The target was an mRNA interferase with this sequence: MKVQRGEIYMADFDDAKGSEQRGKRPVLVIQNDIGNDRSPTTIVAAISYETRRYMHTHVLIKPNECGLPAPSAVMLEQIRTVSQKRLGRYIGKLSDYRMEQVDRAIQISLGLIEFTVRGGKRDG

The starting design was an 80-residue minibinder: DEFFEALPEDVEWLVELFRAKKEEGYFDDEEDDGQIDTVLEMFGYDLEQYLAKNGDTPENRALAAALYNLLKREMEKIKQ

Modelled complex:
């Protein structure tokens, strides 16, 4: 069964520098479904339970809205290509509401839109 | 229908989340690059996208404006 965009899986990242990260962590599938159907790989964004540093490239999701038990941040600046076989247990799927936020965050992360007021200053 | 239930719940949850962080001391530094301002900016942008995609009716716009203003007011209180 092929993964679909918007799905969250537990993934096991082989990162020797992150020994405290030997366990699995959740990821969001962001590759389009044509690619998901036709390729042995997909593209994922990391998800973290650390929500203290909010960036325009982050999407905050509330507990239990998608199968994660705590407040979480999808980090669209932390994307990578992975083999679909490295995706483990299915956790859940983000709503269309959240995926609109993810799409915004992806475009910001990749430099396709800017998220600042004109003139470089914020009101308020 | 799904969007209208999600929006108020998201605002309410964001307010609760940031209040909890304030009580834990997470927003005592104002060199934090305006993380509260970042959330407000993202939410405002997302509201306009929701309206454009799901129906920019007077009723939907009034709801979005009320929710944005509620979030803004509560976040400004947290910054103080």
């Amino acid at each position: 069964m092929k993964v679909q965009r918007g799905e969250i899986y537990m993934a096991d990242f082989d990162d020797a520098k992150g020994s405290e990260q030997r366990g699995k962590r959740p990821v969001l599938v962001i590759q389009n479904d044509i690619g998901n159907d036709r390729s042995p790989t997909t593209i994922v964004a990391a998800i973290s339970y650390e929500t203290r540093r909010y960036m325009h490239t982050h999407v905050l999701i509330k507990p239990n809205e998608c199968g994660l038990p705590a407040p979480s941040a999808v980090m669209l600046e932390q994307i990578r290509t992975v083999s679909q076989k490295r995706l483990g247990r299915y956790i859940g799927k983000l709503s269309d509401y959240r995926m609109e936020q993810v799409d915004r965050a992806i475009q910001i992360s990749l430099g396709l839109i800017e998220f600042t007021v004109r003139g470089g200053k914020r009101d308020g | 229908d799904e969007f209208f239930e999600a929006l108020p719940e998201d605002v309410e949850w964001l307010v609760e989340l940031f209040r909890a962080k304030k009580e834990e001391g997470y927003f005592d530094d104002e060199e934090d690059d305006g993380q509260i301002d970042t959330v407000l900016e993202m939410f405002g942008y997302d509201l306009e996208q929701y309206l454009a995609k799901n129906g920019d009716t007077p009723e939907n716009r009034a709801l979005a404006a009320a929710l944005y203003n509620l979030l803004k007011r509560e976040m400004e209180k947290i910054k103080q």

The site spanned a target helix carrying Tyr97, Arg98, Glu100 and Arg104, a loop from Thr51 to His56, a strand and loop from Leu60 to Pro63, and a loop around Phe115. The binder faced it mainly with its first two helices. All structures and binding outcomes described here were predicted by computation, and none was measured. Each round edited the current lead, initially the starting design.

The first round tried Leu17→Ile, and computationally this binder compared unfavorably with the current lead. Leu17, in helix 1, had only grazed the target's Tyr54 and Pro71, yet the variant could not be placed reliably. Isoleucine branches closer to the backbone than leucine and may have suited this part of the helix less well.

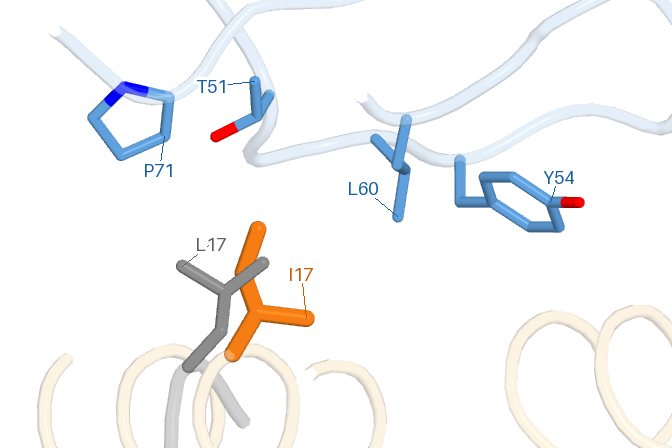
Leu17→Ile is shown with the old side chain in gray, the new one in orange, and target residues Thr51, Tyr54, Leu60 and Pro71 in blue. Each close-up shows one of several predicted models, with close polar atoms joined by dashes; the text counts only contacts that most of the models share.

With Asp46→Glu, predicted engagement of the target was essentially unchanged, and the edit was not kept. Both acids formed a salt bridge from helix 2 to the target's Arg104, and the longer glutamate also rested against Gln101. Contacts elsewhere were both gained and lost, perhaps canceling out.

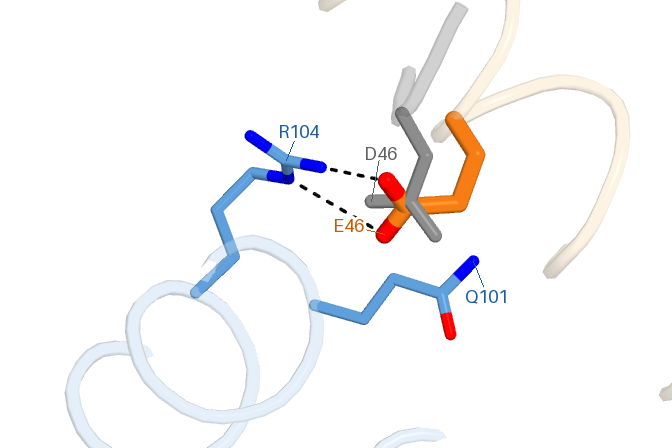
Asp46→Glu is shown beside target Gln101 and Arg104.

Modelled binding with Lys21→Ser worsened. From helix 1, the lysine had hydrogen-bonded to the backbone of target Thr51 and lain against Tyr54. Serine made no lasting contact, probably because it was too short to span the gap.

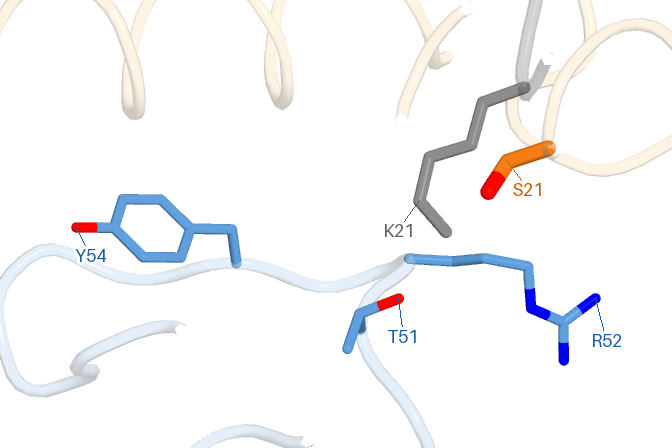
Lys21→Ser appears with target Thr51, Arg52 and Tyr54.

By the model's reckoning, the Asp37→Ile variant was a far weaker binder than the current lead. No dependable pose emerged, although Asp37, in helix 2, had made no consistent contact with the target. The contacts therefore did not explain the loss.

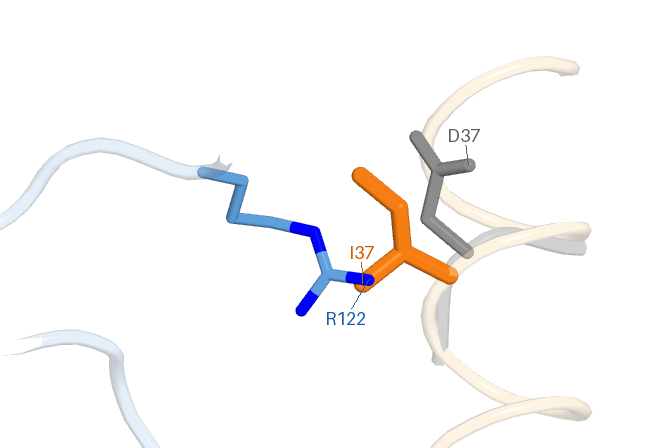
Asp37→Ile is overlaid on the earlier design's pose, near target Arg122.

The binder carrying Asp10→Trp compared very unfavorably with the current lead in the computation. Asp10, in helix 1, had nestled against target Tyr97, hydrogen-bonded to it, and formed a salt bridge with Arg98. Tryptophan removed the charge and added considerable bulk, either of which might explain why the variant found no convincing placement.

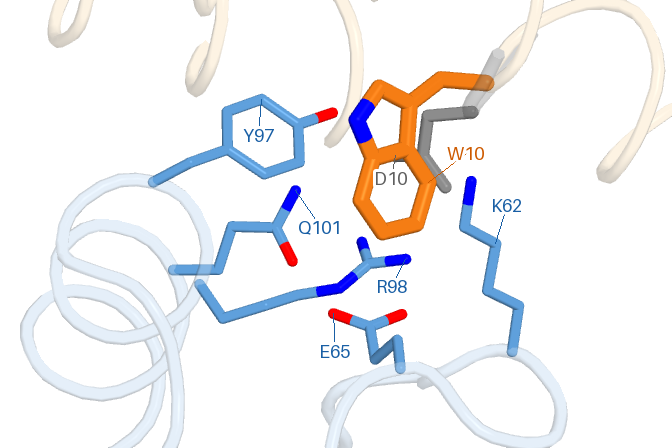
Asp10→Trp is overlaid on the earlier pose, with target Lys62, Tyr97, Arg98 and Gln101.

Predicted engagement by the Trp13→Arg variant waned sharply. Trp13, in helix 1, had covered the target's Leu60, Ile61, Lys62 and Pro63, whereas the arginine variant had no reliable pose. A flexible, positive side chain was probably a poor match for a largely nonpolar patch that already included a lysine.

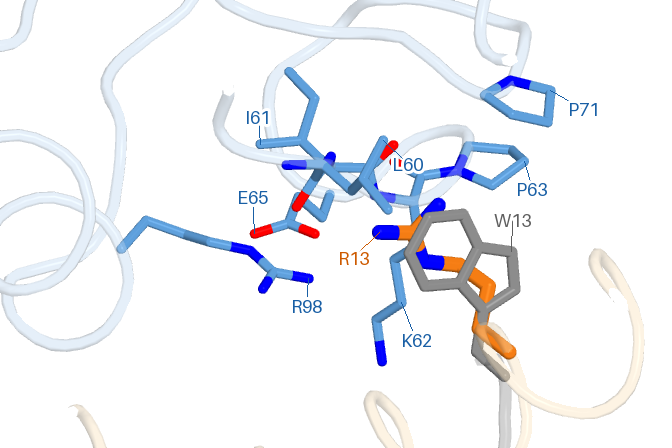
Trp13→Arg is laid onto the earlier pose, beside the target stretch from Leu60 to Pro63.

With Glu41→Gly, computed binding held, and the current lead stayed in place. Glu41, in helix 2, had hydrogen-bonded to target His56 and leaned on Phe115, while glycine merely brushed Phe115. This suggested that the glutamate brought little net benefit, since a visible hydrogen bond can be worth little more than the bonds to water it replaces.

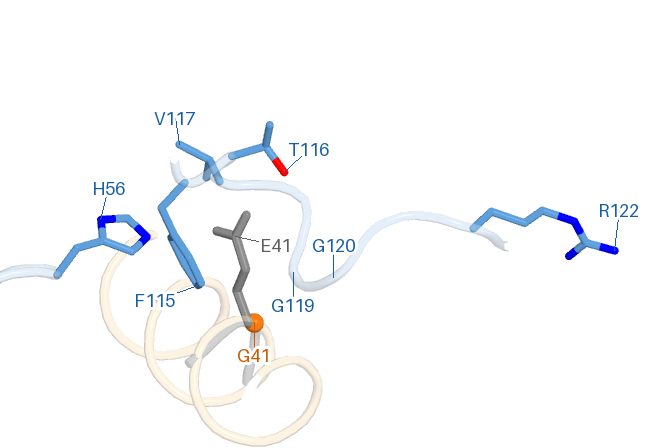
Glu41→Gly is shown with target His56, Phe115, Thr116 and Val117.

The model rated the Asp10→Asn variant a much weaker binder than the current lead, and could not position it with confidence. Asparagine is close to aspartate in size and can still form hydrogen bonds, but it is neutral. Read alongside the tryptophan result, this pointed to the charge pairing with target Arg98 as the likely requirement.

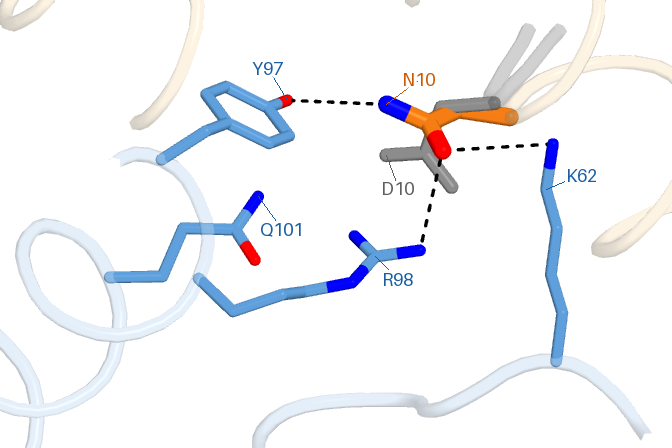
Asp10→Asn appears among target Lys62, Tyr97, Arg98 and Gln101.

Computationally, the binder carrying Tyr50→Val bound comparably to the current lead, and it was not carried forward. The helix 2 tyrosine had touched target Tyr97 and Glu100 and hydrogen-bonded to the Tyr97 backbone. Valine kept none of these contacts, so they appeared dispensable.

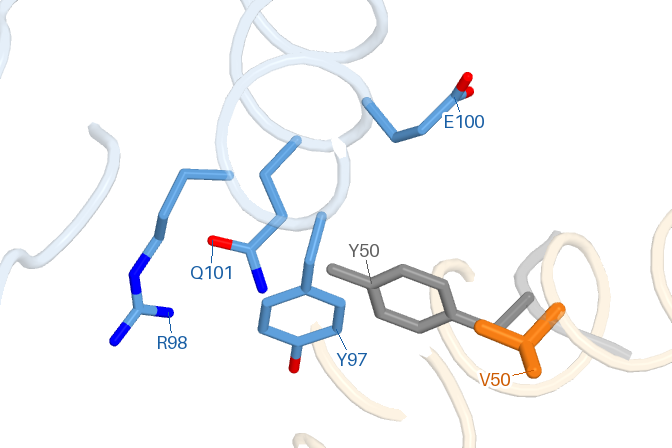
Tyr50→Val is shown facing target Tyr97, Arg98, Glu100 and Gln101.

With Trp13→Met, modelled engagement fell steeply. The packing against target Leu60 to Pro63 gave way to an uncertain pose. Methionine is hydrophobic but slender and flexible, so nonpolar character alone seemed insufficient here.

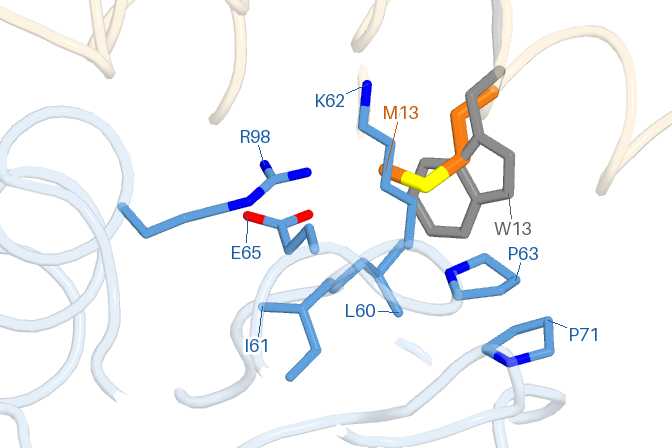
Trp13→Met is superimposed on the earlier pose, with target Leu60 to Pro63 and Pro71.

Predicted binding with Leu14→Phe worsened. Leu14, in helix 1, had scarcely reached target Leu60, and phenylalanine made fuller contact with it. However, the binder's Gln35 lost its hydrogen bond to the backbone of target Arg52. The ring may have nudged the binder out of position, though that bond had also disappeared with Asp46→Glu at no evident cost.

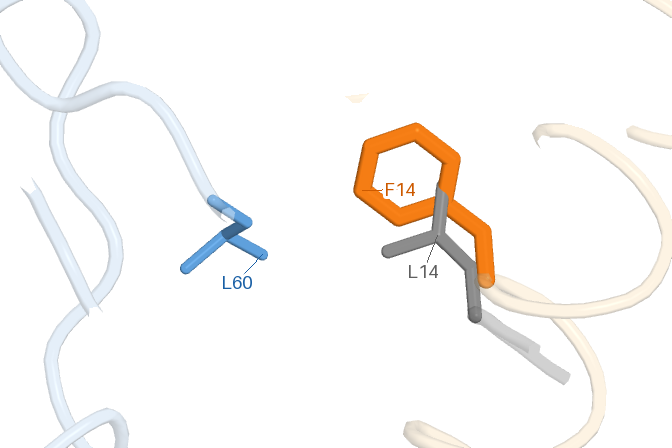
Leu14→Phe is shown next to target Leu60.

By the model's estimate, the Trp13→Gln variant was a far weaker binder than the current lead. It had no trustworthy placement on the target. Like arginine and methionine, glutamine lacks an aromatic ring, and its polar amide was presumably a poor cover for target Leu60 and Pro63.

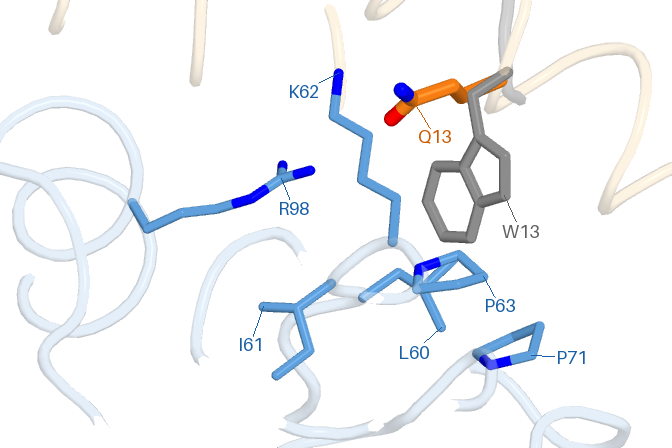
Trp13→Gln is laid onto the earlier pose, near target Leu60 to Pro63, Pro71 and Arg98.

The binder carrying Asp37→Glu was computed to bind about as well as the current lead, which it did not replace. Neither acid held a steady contact with the target, although the binder's Asp46 gained a hydrogen bond to target Gln101. The contrast with isoleucine suggested a preference for an acidic, or at least polar, side chain here.

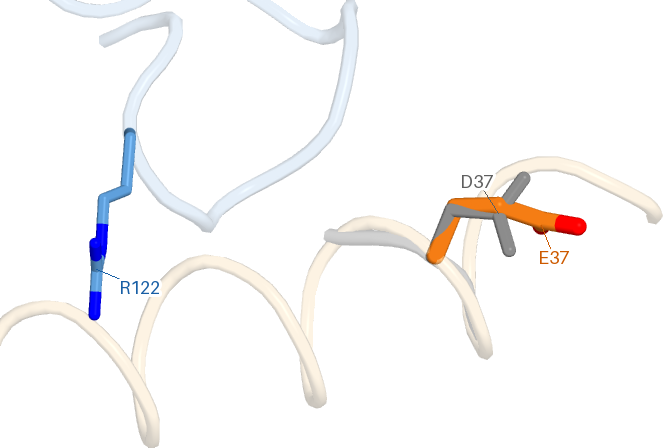
Asp37→Glu appears with target Arg122.

Predicted engagement by the Trp13→Phe variant intensified, and it became the current lead. Phenylalanine preserved the contacts with target Leu60, Ile61, Lys62 and Pro63 and also reached Pro71. It was the only replacement tried here that retained a flat aromatic face, and its smaller ring plausibly settled more snugly against the prolines.

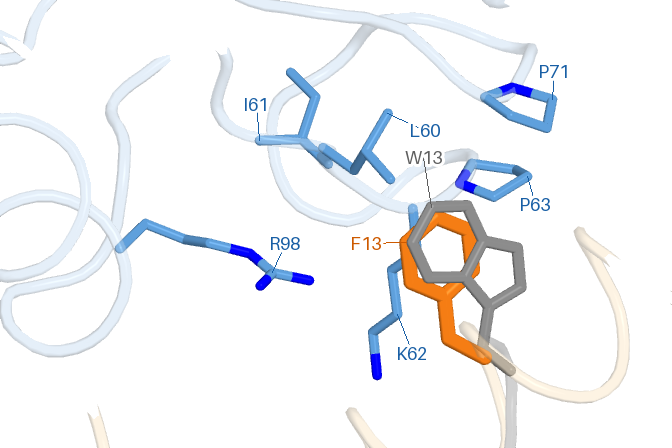
Trp13→Phe is shown against target Leu60 to Pro63 and Pro71.

Asp46→Glu was then tried on the Phe13 design, and modelled binding worsened greatly. In this lead, Asp46 had hydrogen-bonded to target Gln101 as well as pairing with Arg104, while the glutamate variant could not be placed reliably. The extra methylene, tolerated in the starting design, may not have fitted this arrangement. The same edit can thus fare differently once another position has changed.

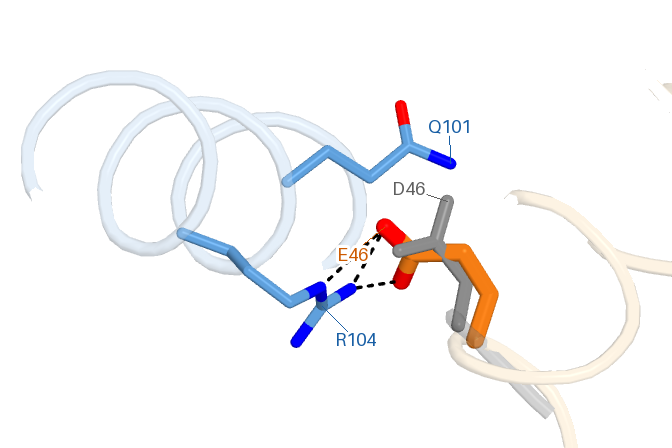
Asp46→Glu is shown in the Phe13 design, with target Gln101 and Arg104.

By the model's reckoning, the Glu41→Thr variant was a far stronger binder than the current lead, and it took over that role. Glutamate in the Phe13 design had rested only on target Phe115, whereas threonine met both Phe115 and Val117. A short, uncharged side chain with a methyl group probably suited these nonpolar residues better.

Elsewhere, the binder's Thr38, Asp46 and Gln49 gained packing against target Phe115, Gln101 and Glu100, respectively, and its Glu2 no longer sat close to the like-charged target Asp96. In exchange, binder Gln35 lost its hydrogen bond to the backbone of target Tyr54, and binder Met42 lost touch with target His56.

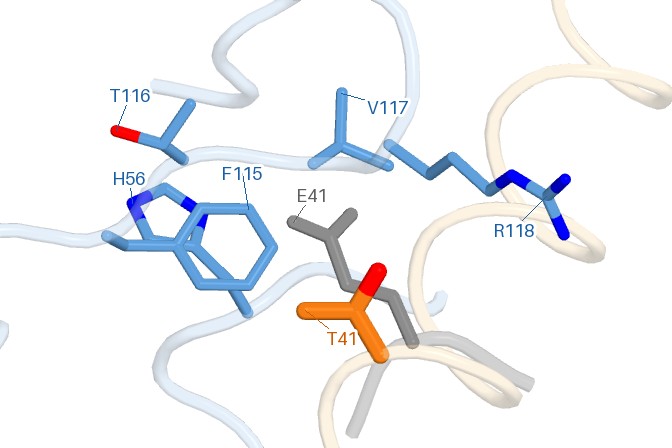
Glu41→Thr appears with target His56 and Phe115 to Arg118.

Computationally, the binder carrying Thr41→Ala compared very unfavorably with the current lead. Alanine still touched target Phe115 and Val117, so the local contacts did not explain the drop. The binder's Met42 regained target His56, but its Leu17, Thr38 and Gln49 lost their packing against target Leu60, Phe115 and Glu100, respectively. Threonine's branched shape or its hydroxyl may have helped seat the wider interface.

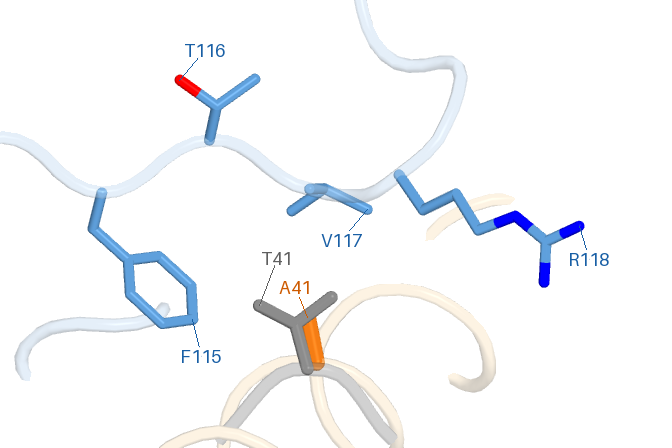
Thr41→Ala is shown beside target Phe115, Thr116, Val117 and Arg118.

The best design overall carried Trp13→Phe/Glu41→Thr. It was predicted to bind far better than the starting design, with a confidently modelled interface.

Its sequence was: DEFFEALPEDVEFLVELFRAKKEEGYFDDEEDDGQIDTVLTMFGYDLEQYLAKNGDTPENRALAAALYNLLKREMEKIKQ

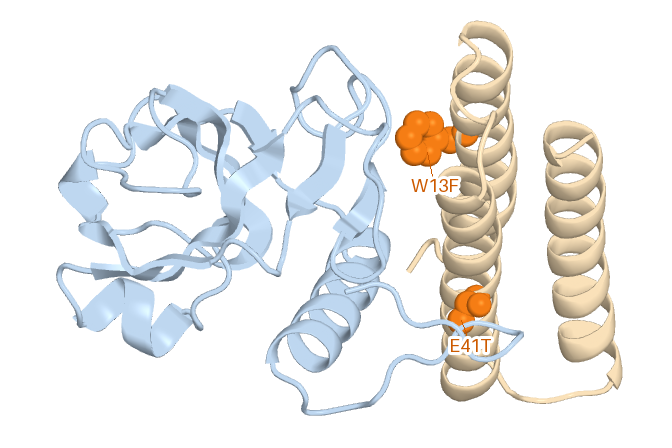
The whole final complex is shown with the target in pale blue, the binder in pale orange, and the Trp13→Phe/Glu41→Thr side chains as orange spheres.

On the binder's first helix, the predictions favored a compact aromatic ring at position 13, covering target Leu60 to Pro63 and Pro71, and aspartate at position 10, facing target Tyr97 and Arg98. They also favored keeping leucines at positions 14 and 17 and a long side chain such as lysine at 21. On the second helix, they favored threonine at 41 against target Phe115 and Val117, aspartate at 46 against target Gln101 and Arg104, and an acid at 37. Position 50 tolerated a smaller residue, at least in the starting design.

The predictions argued against nonaromatic residues at 13, loss of the charge at 10, extra bulk at 14, serine at 21, and isoleucine at 17 or 37. With Phe13 in place, they also disfavored lengthening the acid at 46 or trimming the threonine at 41 to alanine.